Researcher: The target is a DinB superfamily protein from Propionibacteriaceae, possibly one domain of it: MSETAVPPSATPDDKDWTWTTRSPCAECGFDPSACPTGSFPTAIREFAARVETAIMGPDATLRPDPTTWSTVEYAYHVADVCEVMSQRLDAMLATAPAAARFESWDGEAVAVEKEYWRATPADVRELLRERAEAAATRFASPVGDQWEARGLRGDGVGFTAHSLGLYLLHELAHHAHDVEGSPV

The starting minibinder is: MDFYKKYPNNFEALVIGLYLALDSKDSEGIEEYAAWLRKYEKKLEPDSAKARVIRKLLERVEESKQ

Here is the predicted structure of the unmutated complex.
């Protein structure tokens, strides 16, 4: 199961969506309790490297079917997620103690706008390398109470810098799993 | 080339199908995918990211008729 997950509750006034980063993912095995904040830079780099390796393989541009991304498309998505989460972290730290506000991000709309389906492995590998290293560096920077800096996504989901980092790690781990488990 | 026609309720398949039809100047494909995308758009919130993508693409369809 690629990017689809059980939809969250649609009651924005009462929800605390940050708890969804507190449970192991049954599909990819990511366990947020195993990832202290000090491990974030290493984990980002390691998961990204697995995706970078996968896009060097044969058939990296081939979708297994028209509704399932190719390896290159997943890699481009991961690169964009790295940038989005880095920008959100920056906004949260700059806005603290008030919560930063940011719009929801629609990965499917972005994928077609940026034409992921036409992207080349070499270009995407370089982009992912740059974006993942930038994200790892950015998530190395919070100290102490900065990890409690807050963000509010346009759909009402709240984050701390800590839970944002866990969310990024899950995206990376899940898509590393997706590309490594995909048949040729 | 109707590879993406088999998925009329899949957002990406419809968008990619229309891009390919426009690139190949396939007038019948352009009309078919545009019609499916207009139908799909009615299900979306008007200011959603997907709705904006569809409207931009439909503008290209109208320009291609000139």
């Amino acid at each position: 199961m690629s990017e689809t997950a059980v939809p969250p509750s649609a009651t924005p006034d009462d929800k605390d969506w940050t708890w969804t980063t507190r449970s192991p993912c049954a599909e990819c095995g990511f366990d947020p309790s195993a990832c202290p904040t000090g491990s974030f830079p290493t984990a980002i780099r390691e998961f990204a490297a697995r995706v970078e390796t996968a896009i060097m393989g044969p058939d990296a541009t081939l979708r297994p079917d028209p509704t399932t991304w190719s390896t290159v498309e997943y890699a481009y998505h991961v690169a964009d997620v790295c940038e989005v989460m880095s920008q959100r972290l920056d906004a949260m730290l700059a806005t603290a103690p008030a919560a930063a506000r940011f719009e929801s991000w629609d990965g499917e709309a972005v994928a077609v706008e940026k034409e992921y389906w036409r992207a080349t492995p070499a270009d995407v590998r370089e982009l992912l390398r740059e974006r993942a290293e930038a994200a790892a560096t950015r998530f190395a920077s919070p100290v102490g109470d900065q990890w409690e800096a807050r963000g509010l996504r346009g759909d009402g989901v709240g984050f701390t810098a800590h839970s944002l980092g866990l969310y990024l790690l899950h995206e990376l781990a899940h898509h590393a799993h997706d590309v490594e488990g995909s048949p040729v | 080339m109707d590879f993406y026609k088999k998925y009329p309720n899949n957002f990406e398949a419809l968008v990619i199908g229309l891009y390919l039809a426009l690139d190949s100047k396939d007038s019948e494909g352009i009309e078919e995918y545009a019609a499916w995308l207009r139908k799909y758009e009615k299900k979306l919130e008007p200011d959603s990211a997907k709705a904006r993508v569809i409207r931009k693409l439909l503008e290209r369809v109208e320009e291609s008729k000139q």

Where do they meet?

Modeller: All structures and binding outcomes here are predicted from modelled complexes, not measured. The binder's opening loop lies against target Pro66 and Thr67. Its first helix runs past target Arg63, Trp69, Glu108, Val112, Trp117 and Arg118, while its third meets target Asp106, Glu108, Val112 and Glu113. Each trial makes one substitution in the reference, the best design so far.

Researcher: Is the Asn10 to Tyr variant a stronger binder?

Modeller: No, it is predicted to be weaker. Asn10, in the binder's opening loop, rests on target Thr67. Tyrosine meets target Pro7 instead, and the pose shifts, bringing binder Glu12 near the like-charged target Glu73. The ring may be too bulky for the original seating.

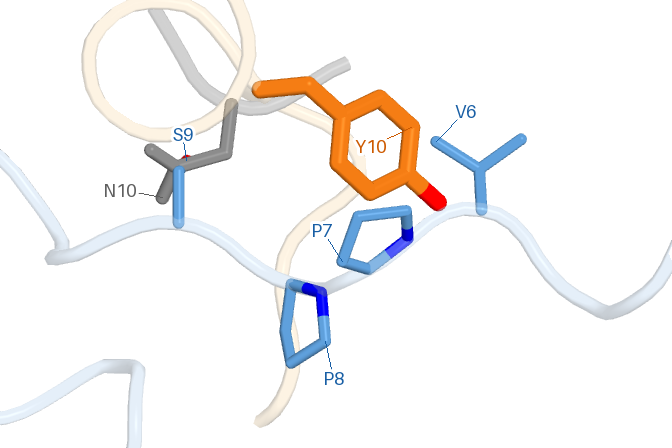
Asn10 to Tyr near target Pro7, with the old side chain gray, the new one orange and target residues blue. Only one of the repeated predictions is pictured each time, with dashes for its possible hydrogen bonds; some don't hold up in repeat predictions, and the text doesn't count them.

Researcher: Would I regret ordering Lys50 to Tyr?

Modeller: Probably, as predicted binding gets far worse. Lys50, on the binder's third helix, forms salt bridges with target Asp106 and Glu108. The variant has no reliable pose, but this acidic patch likely needs the positive charge that tyrosine lacks.

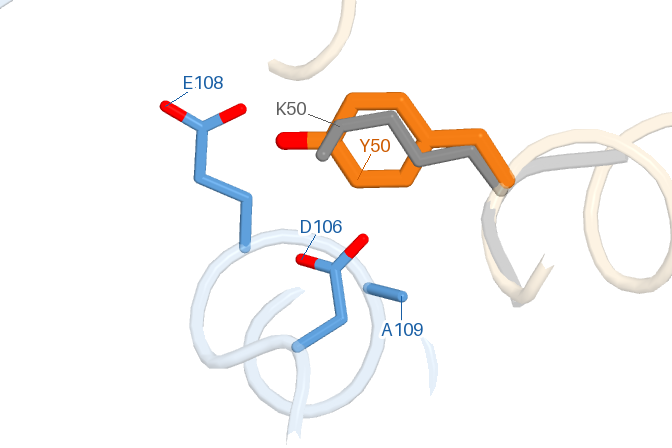
Lys50 to Tyr, laid onto the earlier pose beside target Asp106 and Glu108.

Researcher: How does Phe3 to Trp rate: better, worse or equivalent?

Modeller: Equivalent, by prediction. Binder Phe3 lies against target Pro66. Tryptophan keeps that contact and reaches target Arg63, while binder Tyr4 loses Pro66, so the changes may cancel.

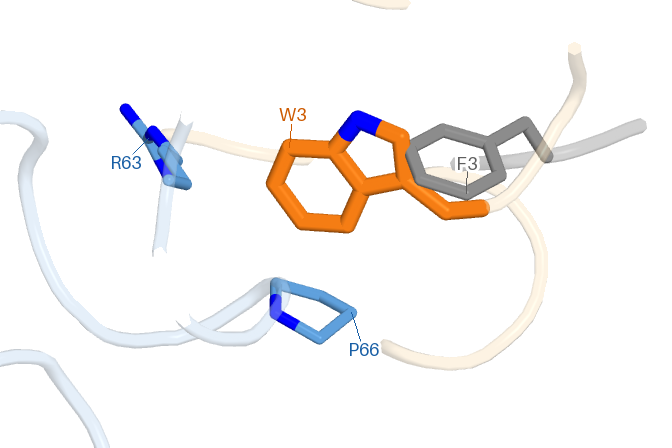
Phe3 to Trp with target Arg63 and Pro66.

Researcher: Does Phe3 to Ser improve the fit?

Modeller: No, computed binding is about the same. The small, polar serine only grazes target Pro66, suggesting that the ring contributes little.

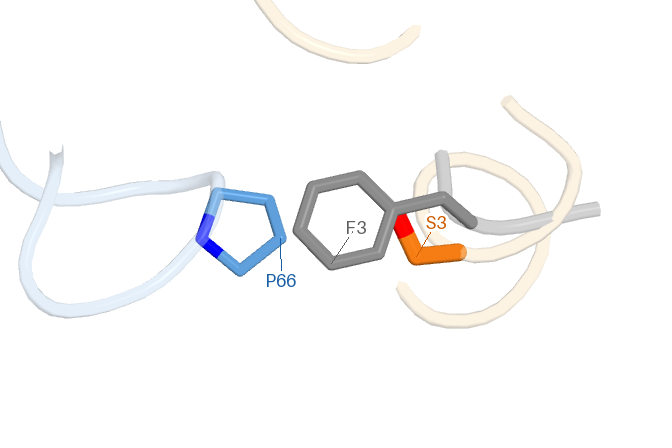
Phe3 to Ser beside target Pro66.

Researcher: Is Tyr4 to Trp bad news for binding?

Modeller: No, the prediction is neutral. In the same loop, the larger ring keeps tyrosine's contact with target Pro66 and adds Arg63. Binder Tyr19 and Val53 lose contact with target Trp117 and Val112 respectively, perhaps offsetting that gain.

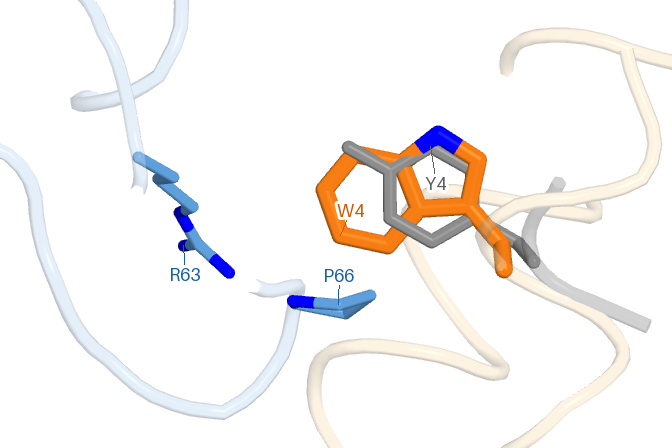
Tyr4 to Trp with target Arg63 and Pro66.

Researcher: Does the Phe3 to Ile variant hold on as well as the reference?

Modeller: Yes, about as well in the model. Isoleucine sits against target Pro66 as phenylalanine does, so this contact seems to need no aromatic ring.

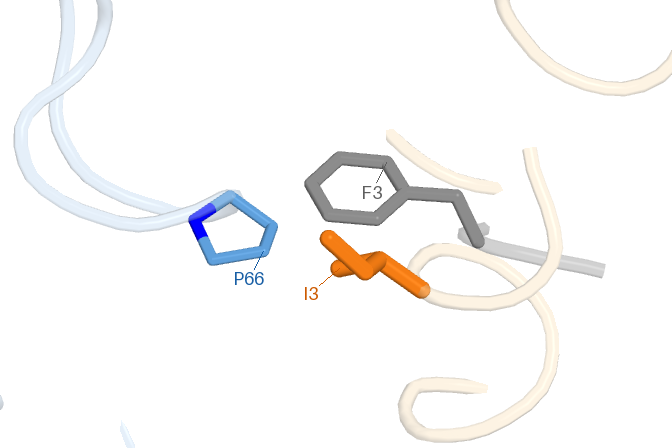
Phe3 to Ile beside target Pro66.

Researcher: Does Tyr19 to Arg make a stronger binder?

Modeller: No, a weaker one is predicted. Tyr19, on the binder's first helix, lies against target Trp117. Arginine trades this for a salt bridge with target Glu115 and a hydrogen bond to the Val112 backbone. The pose shifts, again putting binder Glu12 near target Glu73. The new polar contacts apparently cannot make up for that and the lost aromatic packing.

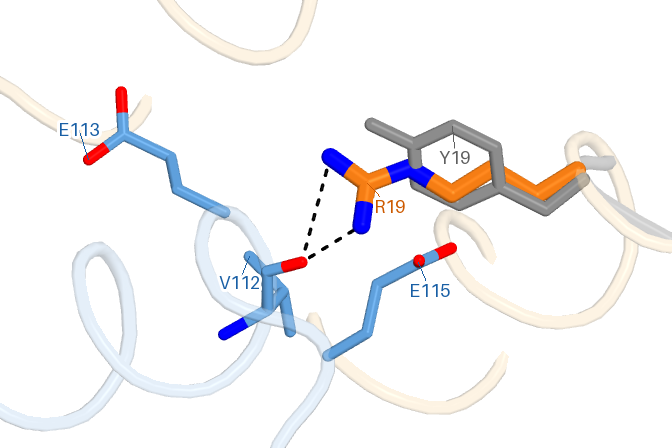
Tyr19 to Arg with target Val112, Glu113 and Glu115.

Researcher: Would I be sorry to order Asp23 to Glu?

Modeller: Not really, since expected binding barely changes. Both acids form a salt bridge from the first helix to target Arg118, which seems to accept either length.

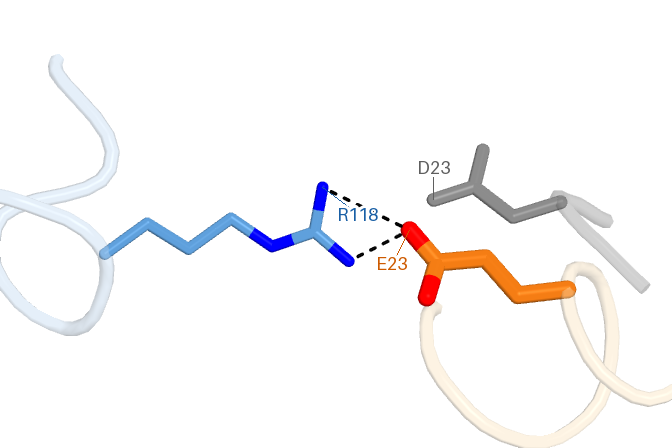
Asp23 to Glu beside target Arg118.

Researcher: Is Val15 to Ile better, worse or equivalent?

Modeller: Equivalent in the prediction. Both branched side chains press from the first helix onto target Val112, and the extra carbon finds no new partner.

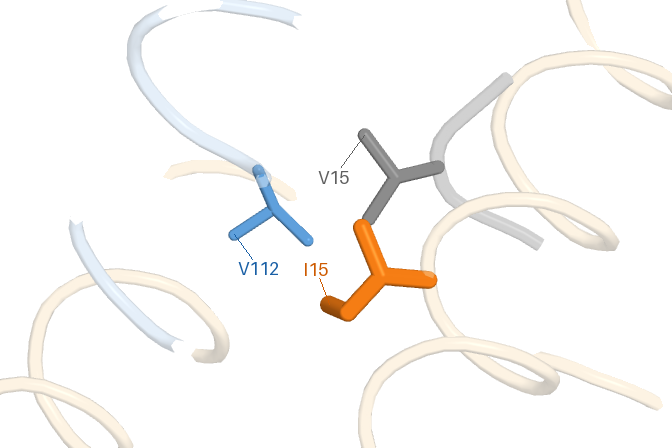
Val15 to Ile beside target Val112.

Researcher: Does Ala49 to Asn improve complementarity?

Modeller: No, modelled binding worsens. Ala49, on the binder's third helix, touches target Asp106, and so does asparagine. The contacts leave the loss unexplained, though space may be tight.

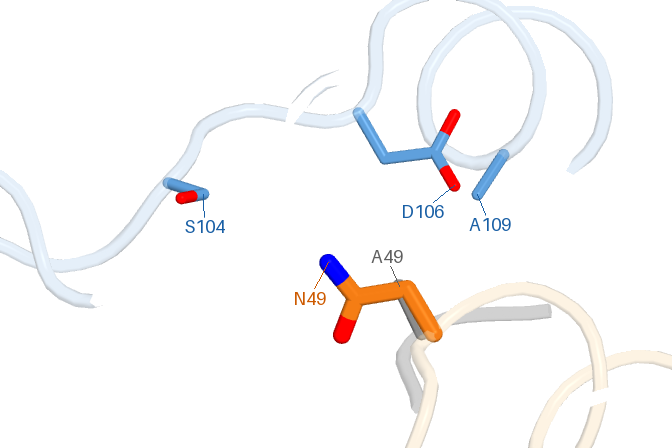
Ala49 to Asn near target Ser104, Asp106 and Ala109.

Researcher: Frankly, is Ile16 to Leu bad news?

Modeller: No, predicted binding rises, and this becomes the reference. Ile16, on the first helix, contacts target Trp117, whereas leucine lies against target Arg63 and Pro66. Binder Glu12 gains a backbone hydrogen bond with Arg63, binder Ala13 meets Pro66, and binder Tyr19 hydrogen-bonds to the backbone of target Val112. Binder Tyr4 loses Pro66 and Glu12 loses Val112. Leucine branches farther from the backbone, which may let the helix settle more snugly.

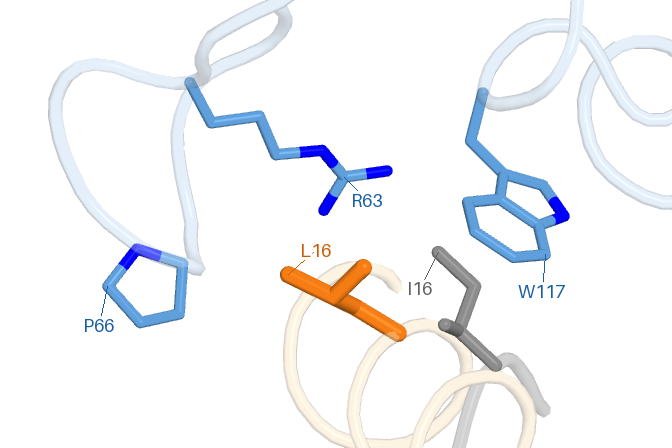
Ile16 to Leu with target Arg63, Pro66 and Trp117.

Researcher: Does the Ala49 to Phe variant keep its hold?

Modeller: No, it is predicted to hold far less well. Alanine fits against target Asp106, but with phenylalanine no dependable pose emerges. Alongside the asparagine result, that suggests little room here.

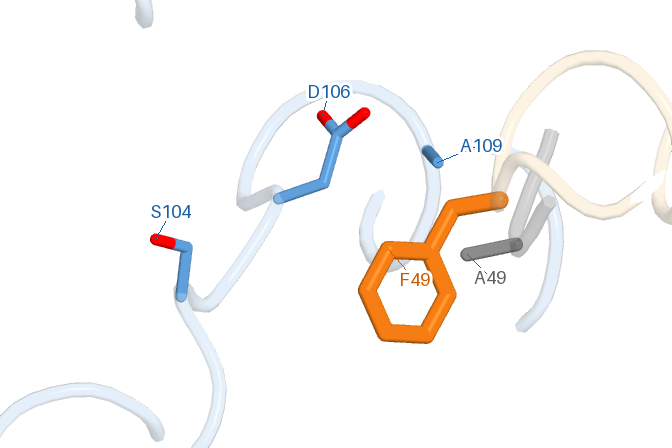
Ala49 to Phe near target Ser104, Asp106 and Ala109.

Researcher: Is Asp23 to Tyr a stronger binder?

Modeller: No, it is computed to be far weaker. In the current reference, Asp23 touches target Trp117 and pairs with Arg118, while tyrosine makes no lasting contact. Binder Leu16 picks up Trp117, but the Glu12 backbone bond to target Arg63 and the Ala13 contact with Pro66 disappear. Since glutamate is tolerated, the negative charge probably matters.

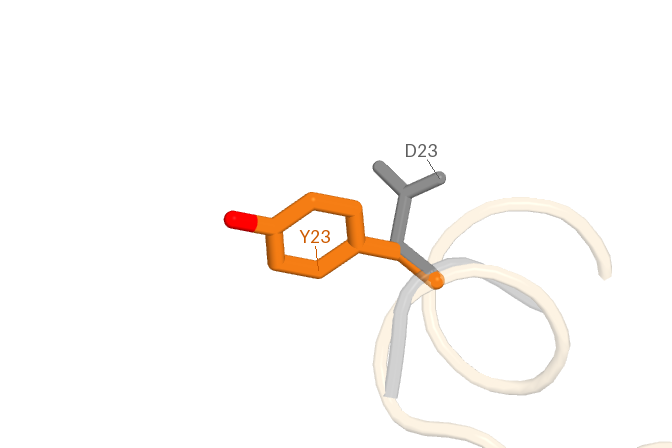
Asp23 to Tyr, with no target residue close enough to draw.

Researcher: Is Glu12 to Leu an order I'd regret?

Modeller: No, it improves predicted binding and becomes the reference, keeping Leu16. Glu12, on the first helix, has a salt bridge with target Arg63 and a hydrogen bond to Trp69, but sits near the acidic target Glu108. Leucine gives up both side-chain bonds, yet keeps the backbone bond to Arg63 and packs against Trp69 and Glu108. Binder Leu16 gains target Trp117, while binder Asp23 loses it and Leu57 loses target Val112. Removing the repulsion and placing a nonpolar group by Trp69 plausibly outweigh the losses.

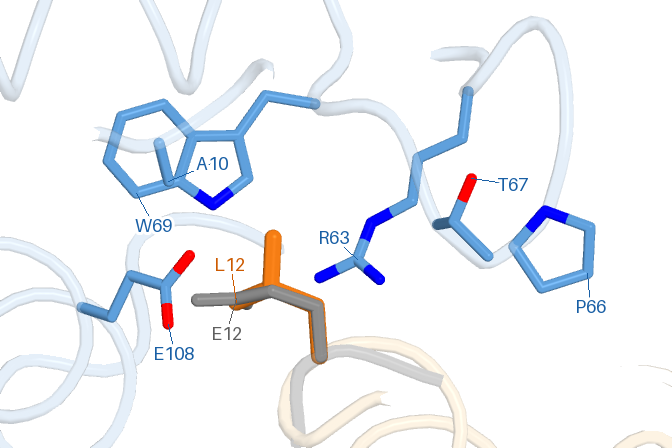
Glu12 to Leu with target Arg63, Trp69 and Glu108.

Researcher: How would you rate Val15 to Ala?

Modeller: A far better binder by prediction, and the new reference, retaining Leu12 and Leu16. Alanine touches target Val112 just as valine does, so the contacts don't explain the gain. It favors helices and may allow a closer approach than valine or isoleucine, though isoleucine appears only in the starting background.

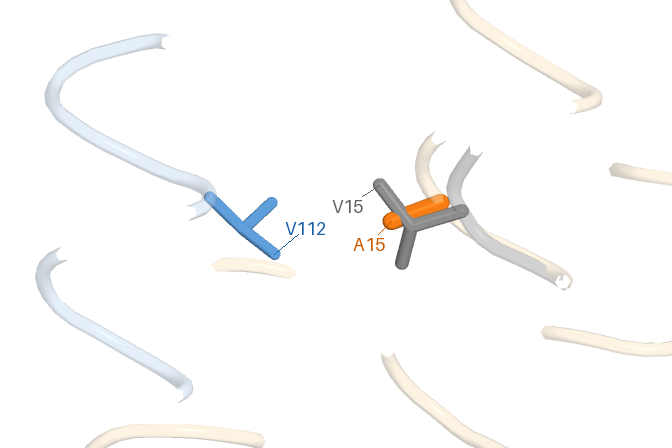
Val15 to Ala beside target Val112.

Researcher: Does Phe3 to Asp make the interface fit better?

Modeller: No, expected binding is about level, so the reference stays. Aspartate has no stable target contact, and neighboring binder Asp2 takes over touching target Pro66. Position 3 again appears tolerant.

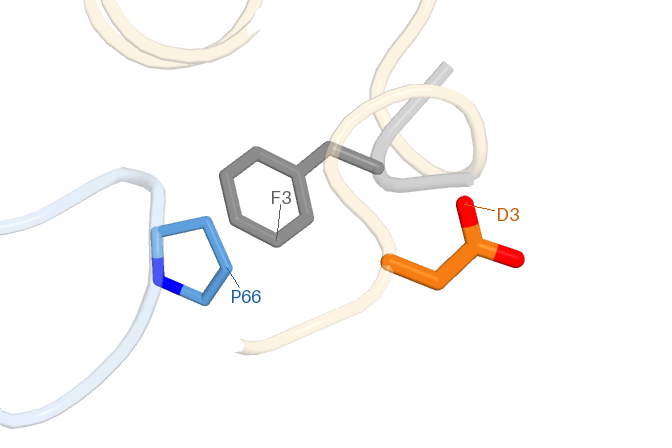
Phe3 to Asp near target Pro66.

Researcher: Which design is best overall?

Modeller: The one combining Ile16 to Leu, Glu12 to Leu and Val15 to Ala. It is predicted to bind far better than the start, with a confidently modelled interface: MDFYKKYPNNFLALALGLYLALDSKDSEGIEEYAAWLRKYEKKLEPDSAKARVIRKLLERVEESKQ

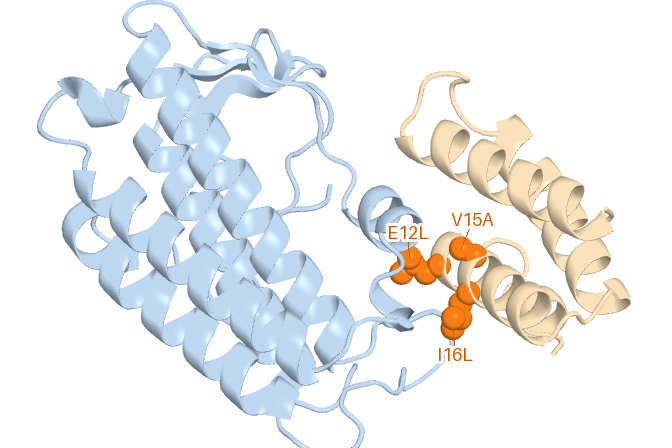
The final complex, with the target pale blue, the binder pale orange and the substituted side chains as orange spheres.

Researcher: What does this target want from a binder?

Modeller: The predictions favor a largely nonpolar first helix: leucine at 12 against target Trp69 and Glu108, a small alanine at 15 against Val112, leucine at 16 between Arg63 and Trp117, and tyrosine at 19 against Val112 and Trp117. They also favor complementary charges, with an acid at binder position 23 for target Arg118 and lysine at 50 for target Asp106 and Glu108.

Binder Phe11, Leu20 and Val53 add packing, and Lys56 and Arg60 pair with target Glu113 and Glu115, although no trial tests them. Binder position 3 accepts varied side chains, and 4 accepts either ring tried. The predictions argue against enlarging Ala49, putting tyrosine at 10, 23 or 50, trading the ring at 19 for arginine, or keeping an acid at 12 beside target Glu108.